The binder covers a mostly helical surface of PtsN, a PTS IIA-like nitrogen-regulatory protein from Sebaldella, along with neighbouring strand and loop residues. The surface mixes hydrophobic side chains with charged and polar ones. All structures and binding effects here are predicted by computation, and none is measured in the laboratory.

Target sequence: MREIDKDLIFINMNFENKSELFGFIADELKKRNYVTDTYEEAVNKREEKFPTGFQLKNINIAMPHADPVNSRADKLVVLTLEKPVEFQNAEDKGMIGVNIVFGLVFHNRDKHIDYLMRLSNLIQDSGKLEKIKKSVTKDEIYDLLDETFK

Starting binder sequence: SSVIMVMLLQALMEQEGFEFVNATEQFTIAKKFLKKNPKLVELLEELLKLPYSDKSNEEKILKEIRKILKEAKKKYEKSNSKYSPEAFEIIVN

Backbone model:
């Protein structure tokens, strides 16, 4: 699947907070020319205003993104986190510790909808999220996502 | 789950140009809209169950959802109301 790139899968990352995490994502995307210089500020501001944290039974996730004007490509960023990073829950804005971050990068607005539909099937299968969290190689995560998103 | 359905509706409403001026209640507004529109819930549930390869049915369902949202947006704009939970509930019924 073209949106999934092994070079945008990062395993067992450590960040002090979500702003540091967004800085990392923005730097990786910018050096590949997938986003404009405005992306880091835009994703930080959007997350504060419209939190994307999603509390699940065993694994908590976040799906940070910015408006398409800040992107030059349609890509999915995957981060697994060694220690949880604090995000706000989308439903009640309470603080939750996130274990996996799915950065949604889209220039085409239809890709935003497509990512949400694909992630919906993934998060309904807690076994797949556990496999992603426990993965030790990018290939493991890539193959699982490629199979799930067919 | 209902959270993903609400997020999906939010994205679709943003696509249609709904502006949430006091957007701290964006999730609540979308949730109330779903509660008042069972046809929209059915369409979103069907959309979320589709296989990824079924682009033809995906397009058909999205077209119906966008039609509902366009009609709701017209009613909301005619009211001269800012986007608020109370005004939005009145318009989408």
């Amino acid at each position: 699947m073209r949106e999934i790139d092994k070079d945008l899968i990062f395993i067992n990352m450590n960040f002090e907070n979500k702003s540091e995490l967004f800085g990392f994502i923005a730097d990786e995307l910018k050096k590949r020319n997938y986003v404009t210089d405005t992306y880091e500020e835009a994703v930080n501001k959007r997350e504060e205003k419209f939190p994307t944290g999603f509390q699940l039974k065993n694994i908590n996730i976040a799906m940070p993104h910015a408006d398409p004007v800040n992107s030059r490509a349609d890509k999915l960023v995957v981060l697994t986190l060694e220690k949880p990073v604090e995000f706000q829950n989308a439903e009640d804005k309470g603080m939750i510790g996130v274990n996996i971050v799915f950065g949604l990068v889209f220039h085409n607005r239809d890709k935003h909808i497509d990512y949400l539909m694909r992630l919906s099937n993934l998060i309904q299968d807690s076994g797949k999220l556990e496999k992603i969290k426990k993965s030790v190689t990018k290939d493991e995560i890539y193959d699982l996502l490629d199979e799930t998103f067919k | 789950s209902s959270v993903i359905m609400v997020m999906l509706l939010q994205a679709l409403m943003e696509q249609e140009g709904f502006e949430f001026v006091n957007a701290t209640e964006q999730f609540t507004i979308a949730k109330k809209f779903l509660k008042k529109n069972p046809k929209l819930v059915e369409l979103l549930e069907e959309l979320l169950k589709l296989p990824y390869s079924d682009k033809s049915n995906e397009e058909k369902i999205l077209k119906e959802i966008r039609k509902i949202l366009k009609e709701a947006k017209k009613k909301y704009e005619k009211s001269n109301s800012k986007y608020s939970p109370e005004a939005f509930e009145i318009i989408v019924n």

Each round makes substitutions in the working design, the best binder so far, and is compared against it.

## Round 1

With L8Y, L12M and R66E, the binder ranks far lower. In the working design, Leu8 and Leu12 of helix 1 rest on target Ile113, Leu8 also reaches target Leu116, and Arg66 of helix 4 forms a salt bridge with target Asp110. The variant has no reliably predicted pose. Tyrosine may crowd the hydrophobic patch and glutamate may repel the aspartate, but these effects cannot be separated.

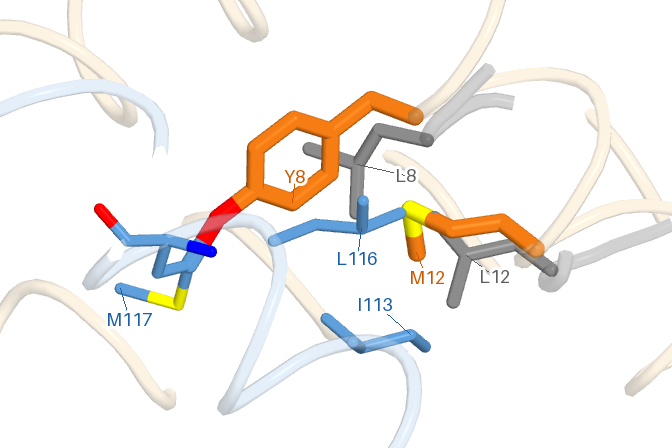
L8Y and L12M, with old side chains in gray, new ones in orange, and target Ile113, Leu116 and Met117 in blue. Each close-up shows one of several predicted models, with close polar atoms joined by dashes; the discussion ignores those that don't recur across predictions.

## Round 2

I4V, L8V and L12W together underperform badly in silico. At binder position 4, valine gives up target Phe54, keeps Ser120 and adds Ile123 and Gln124. The binder's Val8 no longer reaches target Ile113, although its Trp12 does, and its Lys55 loses a salt bridge to target Asp114. Shrinking one leucine while enlarging the other may spoil the fit of helix 1.

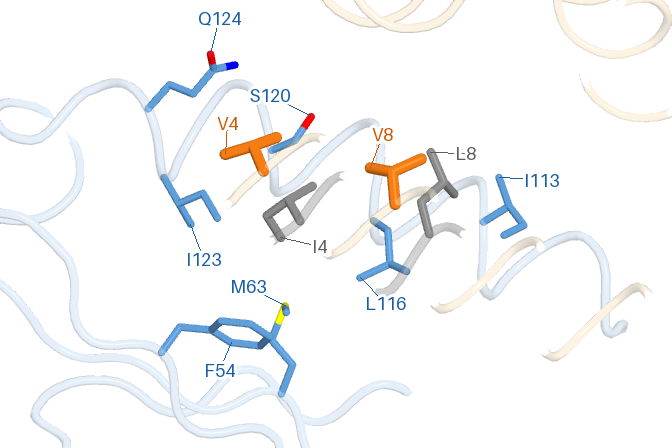
I4V and L8V beside target Phe54, Ile113, Leu116, Ser120, Ile123 and Gln124.

## Round 3

The pair E14W and L62F is predicted to impair binding. The binder's Glu14 pairs with target Arg46, whereas tryptophan lies against target Arg109. In helix 4, phenylalanine turns a glancing contact with target Ile113 into fuller packing. The pose shifts, and binder Met7 leaves target Thr52 and Met63 for His65 and Phe106. Either the lost salt bridge or the added bulk could be responsible.

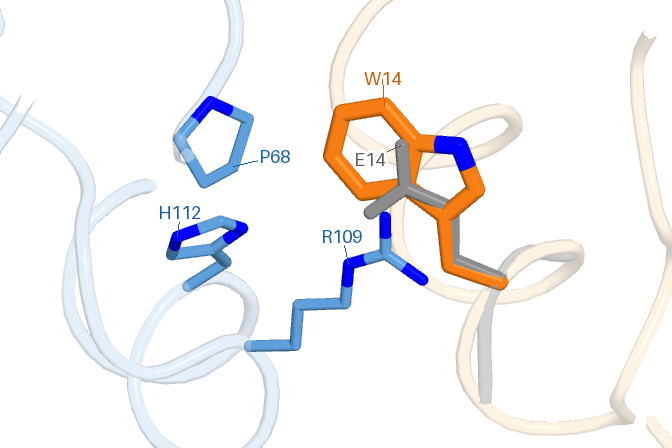
E14W near target Pro68, Arg109 and His112, with the old binder laid onto the new pose.

## Round 4

Combining A11I, L12Q and L62F ranks far lower. Beforehand, the binder's small Ala11 sits against target His112 and its Leu12 against target Ile113. Afterwards, the pose is too uncertain to assign contacts. Crowding at positions 11 and 62, or a polar amide facing a hydrophobic side chain, are plausible causes.

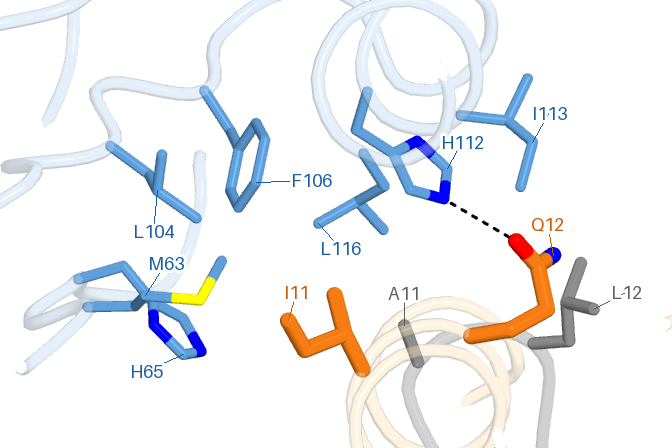
A11I and L12Q with target Met63, His65, His112, Ile113 and Leu116.

## Round 5

Y52K leaves the ranking about level. The binder's loop residue Tyr52 lies against target Arg118 and the chain's last residues, hydrogen bonding to Asn121 and to backbone. Lysine keeps only the packing on target Arg118 and Lys150, and brings like charges together. Binder Lys55 also loses its salt bridge. The aromatic ring seems dispensable, but the substitution is not kept.

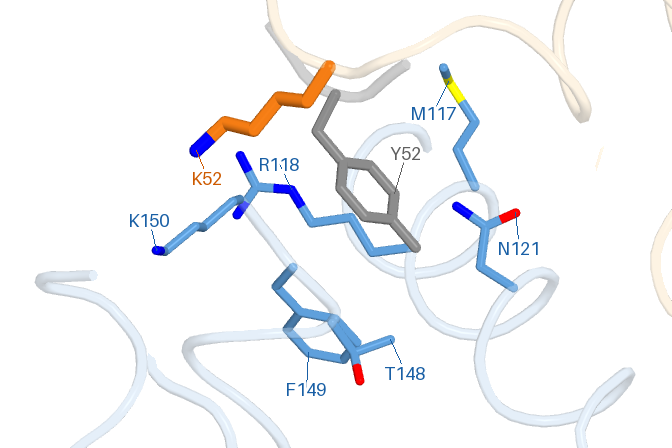
Y52K near target Arg118, Asn121, Thr148, Phe149 and Lys150.

## Round 6

L48W alone is predicted to impair binding severely. Leu48, in binder helix 3, only grazes target Met117, Ser120 and Asn121. Tryptophan presses against target Ser120, Ile123 and Gln124, and its backbone hydrogen bonds to Gln124. However, the pose moves: binder Ile4 loses target Ser120, and binder Met7 again leaves target Thr52 and Met63. The large ring probably makes its contacts by displacing helix 1.

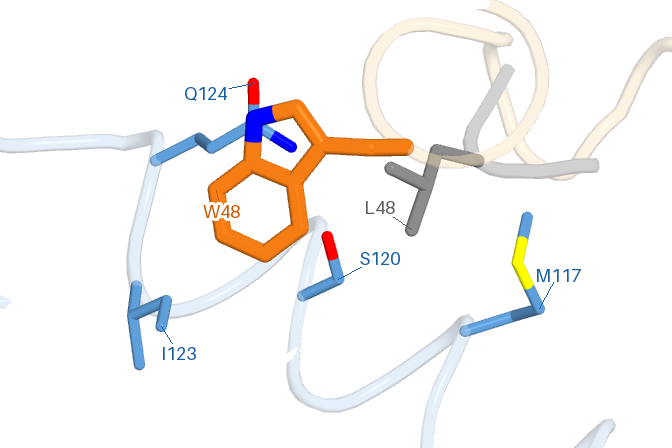
L48W with target Met117, Ser120, Ile123 and Gln124.

## Round 7

The K55Y variant underperforms in silico. Lys55 of binder helix 4 pairs with target Asp114, while tyrosine finds no lasting partner, and binder Gln15 stops packing on target Arg109. Lysine seems better suited to this acidic neighbour, though the salt bridge may not be the whole explanation, since it also disappears in round 5 at no net cost.

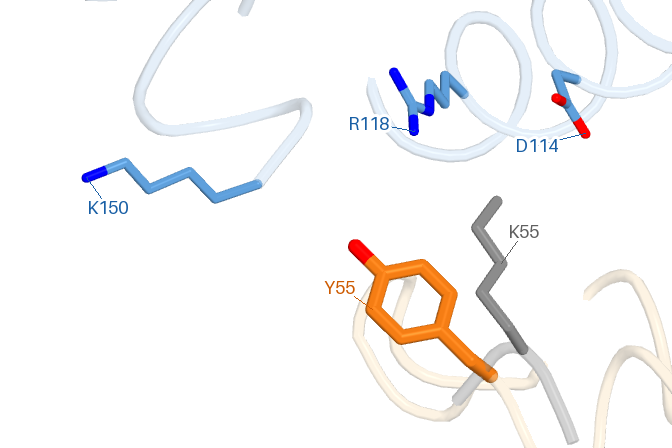
K55Y near target Asp114, Arg118 and Lys150.

## Round 8

V3W, I4Y and A23L make little difference to predicted binding. The binder's Trp3 extends from target Phe54 to Ala90 and Glu91. Its Tyr4 spreads across the hydrophobic patch and hydrogen bonds to the backbone of target Leu116 and Ser120, while its Leu23 meets target Phe50 as alanine does. Losses elsewhere, including the salt bridge from binder Lys31 to target Glu91, may offset these gains. The starting binder remains the working design.

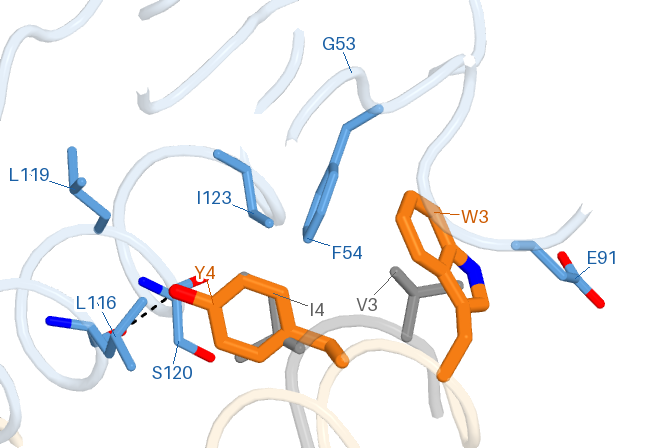
I4Y and V3W with target Phe54, Glu91, Leu116, Ser120 and Ile123.

## Round 9

When L47K accompanies Y52K, the design ranks lower. Binder position 47 still touches target Met117, and binder Lys52 now hydrogen bonds to the backbone of the target's tail. Binder Leu8 loses target Leu116. Because Y52K alone is neutral, L47K is the likely cause, at least in this pairing: a charged side chain is probably a poorer partner for methionine than leucine is.

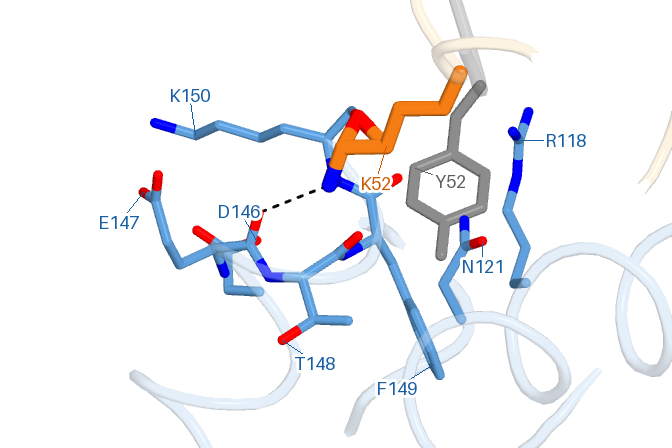
Y52K beside target Arg118, Glu147, Thr148, Phe149 and Lys150.

## Round 10

A11L, Q15W and A23N jointly underperform in silico. Binder position 11 moves from target His112 to Leu116. The binder's Trp15 keeps a backbone link to target Arg109 and adds packing on His112 and Ile113, while its Asn23 hydrogen bonds to the backbone of target Lys49. Meanwhile, binder Leu8 loses target Ile113, suggesting that the larger side chains disturb how helix 1 sits.

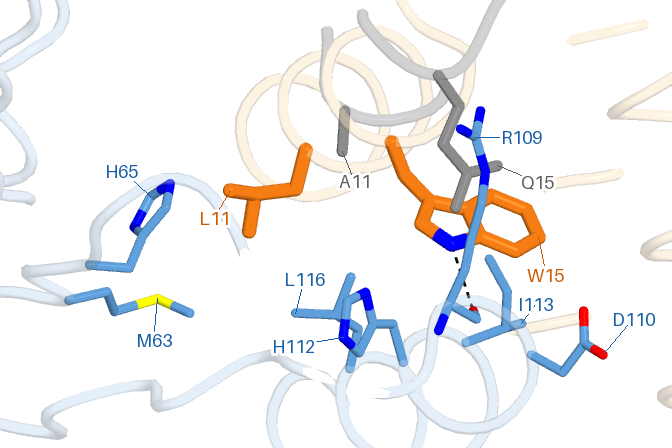
Q15W and A11L with target Arg109, His112, Ile113 and Leu116.

## Round 11

Q15N is predicted to improve binding. Like glutamine, the binder's new asparagine packs against target Arg109 and hydrogen bonds to its backbone, and binder Leu8 gains contact with target Met117. An amide one carbon shorter may let helix 1 settle closer while preserving the polar link. Q15N enters the working design.

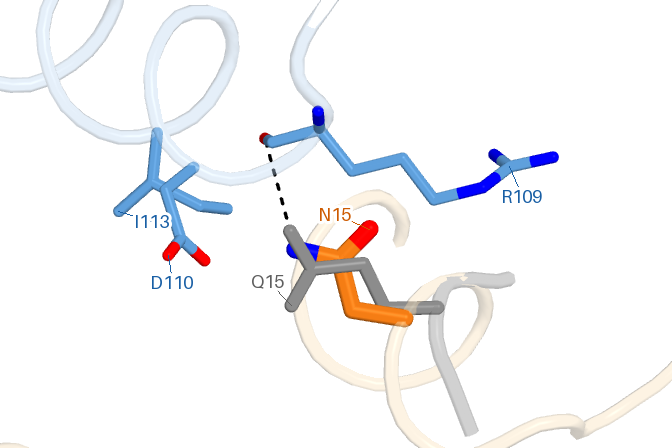
Q15N beside target Arg109, Asp110 and Ile113.

## Round 12

Adding Q26G, Y52Q and R66Y lowers the rank. Glycine in binder helix 2 gives up most of the packing on target Phe50, and tyrosine at position 66 loses the salt bridge to target Asp110. Binder Tyr52, which in the working design now hydrogen bonds to target Asp114, becomes a glutamine that bonds to target Arg118 but misses Phe149 and Lys150. Any of these losses could contribute.

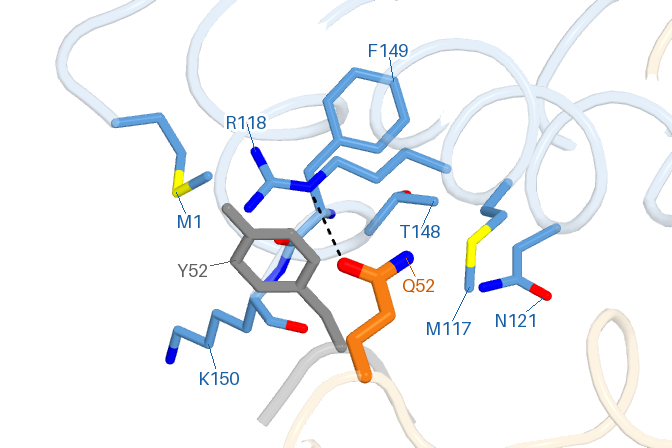
Y52Q near target Arg118, Asn121, Phe149 and Lys150.

## Round 13

With A23G and Y52N, the binder outperforms the working design in silico. Its Ala23 has no persistent contact by this stage, whereas glycine forms a backbone-to-backbone hydrogen bond with target Lys49, perhaps because it can approach more closely. Its Asn52 keeps the packing on target Arg118, Phe149 and Lys150, and trades the bond to Asp114 for bonds to Arg118 and the backbone of Thr148 and Lys150. Both substitutions are carried forward, their separate contributions unknown.

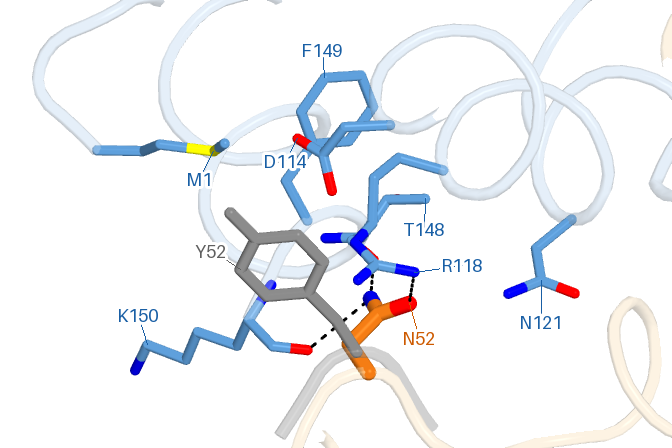
Y52N with target Asp114, Arg118, Thr148, Phe149 and Lys150.

## Round 14

The set V3L, I4V and Q10V ranks higher. The binder's Leu3 stays on target Phe54, which binder Phe27 now joins. Its Val4 extends contact from target Ser120 to Ile123 and Gln124, while position 10 makes no lasting contact before or after. Hydrophobic packing plausibly improves, and all three are kept. Val4 has the same partners in round 2, so that failure more likely involves L8V or L12W.

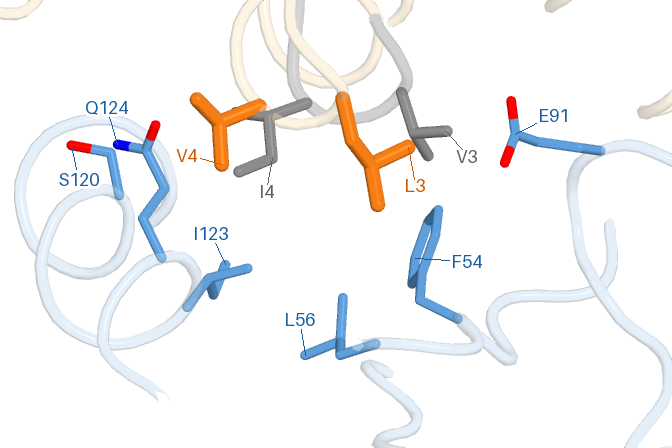
I4V and V3L with target Phe54, Ser120, Ile123 and Gln124.

## Round 15

K31F is predicted to impair binding. Lys31 of binder helix 2 forms a salt bridge with target Glu91, and phenylalanine offers no stable contact in exchange. A positive charge appears to suit this spot, although round 8 suggests that losing the bridge can be offset.

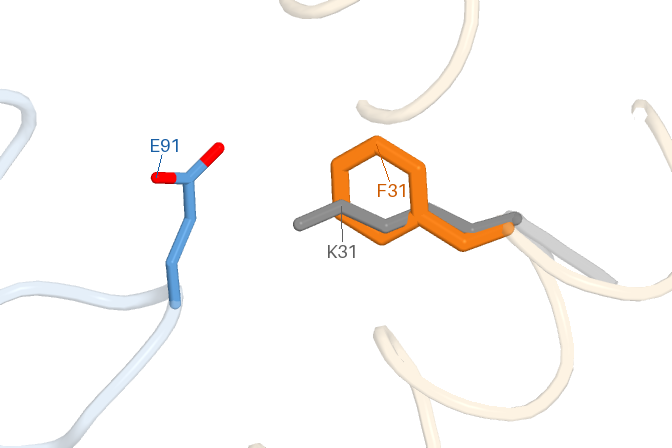
K31F beside target Glu91.

## Round 16

E89D ranks about the same. Neither glutamate nor aspartate at this position in binder helix 5 makes sustained contact with the target, and the charge is unchanged, so little effect is expected. It is not adopted.

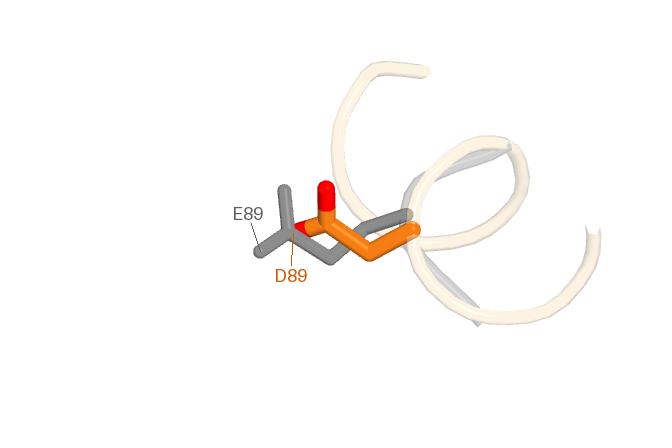
E89D, with no target residue close enough to draw.

## The final design

The best design is the one from round 14, carrying V3L, I4V, Q10V, Q15N, A23G and Y52N. It ranks far higher than the start, and its interface is predicted with confidence.

Final binder sequence: SSLVMVMLLVALMENEGFEFVNGTEQFTIAKKFLKKNPKLVELLEELLKLPNSDKSNEEKILKEIRKILKEAKKKYEKSNSKYSPEAFEIIVN

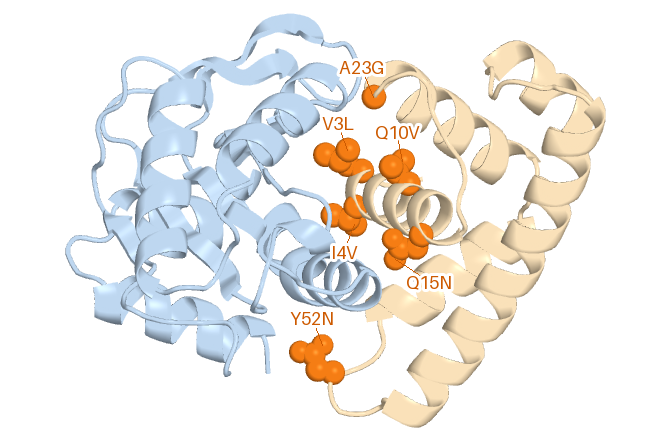
The final complex, with the target pale blue, the binder pale orange, and side chains that differ from the start as orange spheres.

## What this target wants

The predictions favor moderately sized hydrophobic side chains along binder helix 1. Leu3 and Met7 cover target Phe54, Val4 meets target Ser120, Ile123 and Gln124, and Leu8 and Leu12 cover target Ile113, Leu116 and Met117. Binder Leu47 adds to the packing on Met117, while binder Gln26 and Phe27 rest on target Phe50 and Phe54, respectively.

Around this core, they favor compact residues that hydrogen bond to the target's backbone: binder Asn15 at Arg109, Gly23 at Lys49, and Asn52 at Phe149 and Lys150. They also favor keeping complementary charges, with binder Glu14, Lys31, Lys55 and Arg66 facing target Arg46, Glu91, Asp114 and Asp110. Only the two lysines are tested individually.

The predictions disfavor tryptophan at binder position 48, aromatic replacements for those lysines, and probably a charge at position 47. Changes at positions 8, 11, 12 and 62 also call for caution, though they are tried only in combinations. Extra contacts from a larger side chain tend to bring no predicted gain when helix 1 loses its own.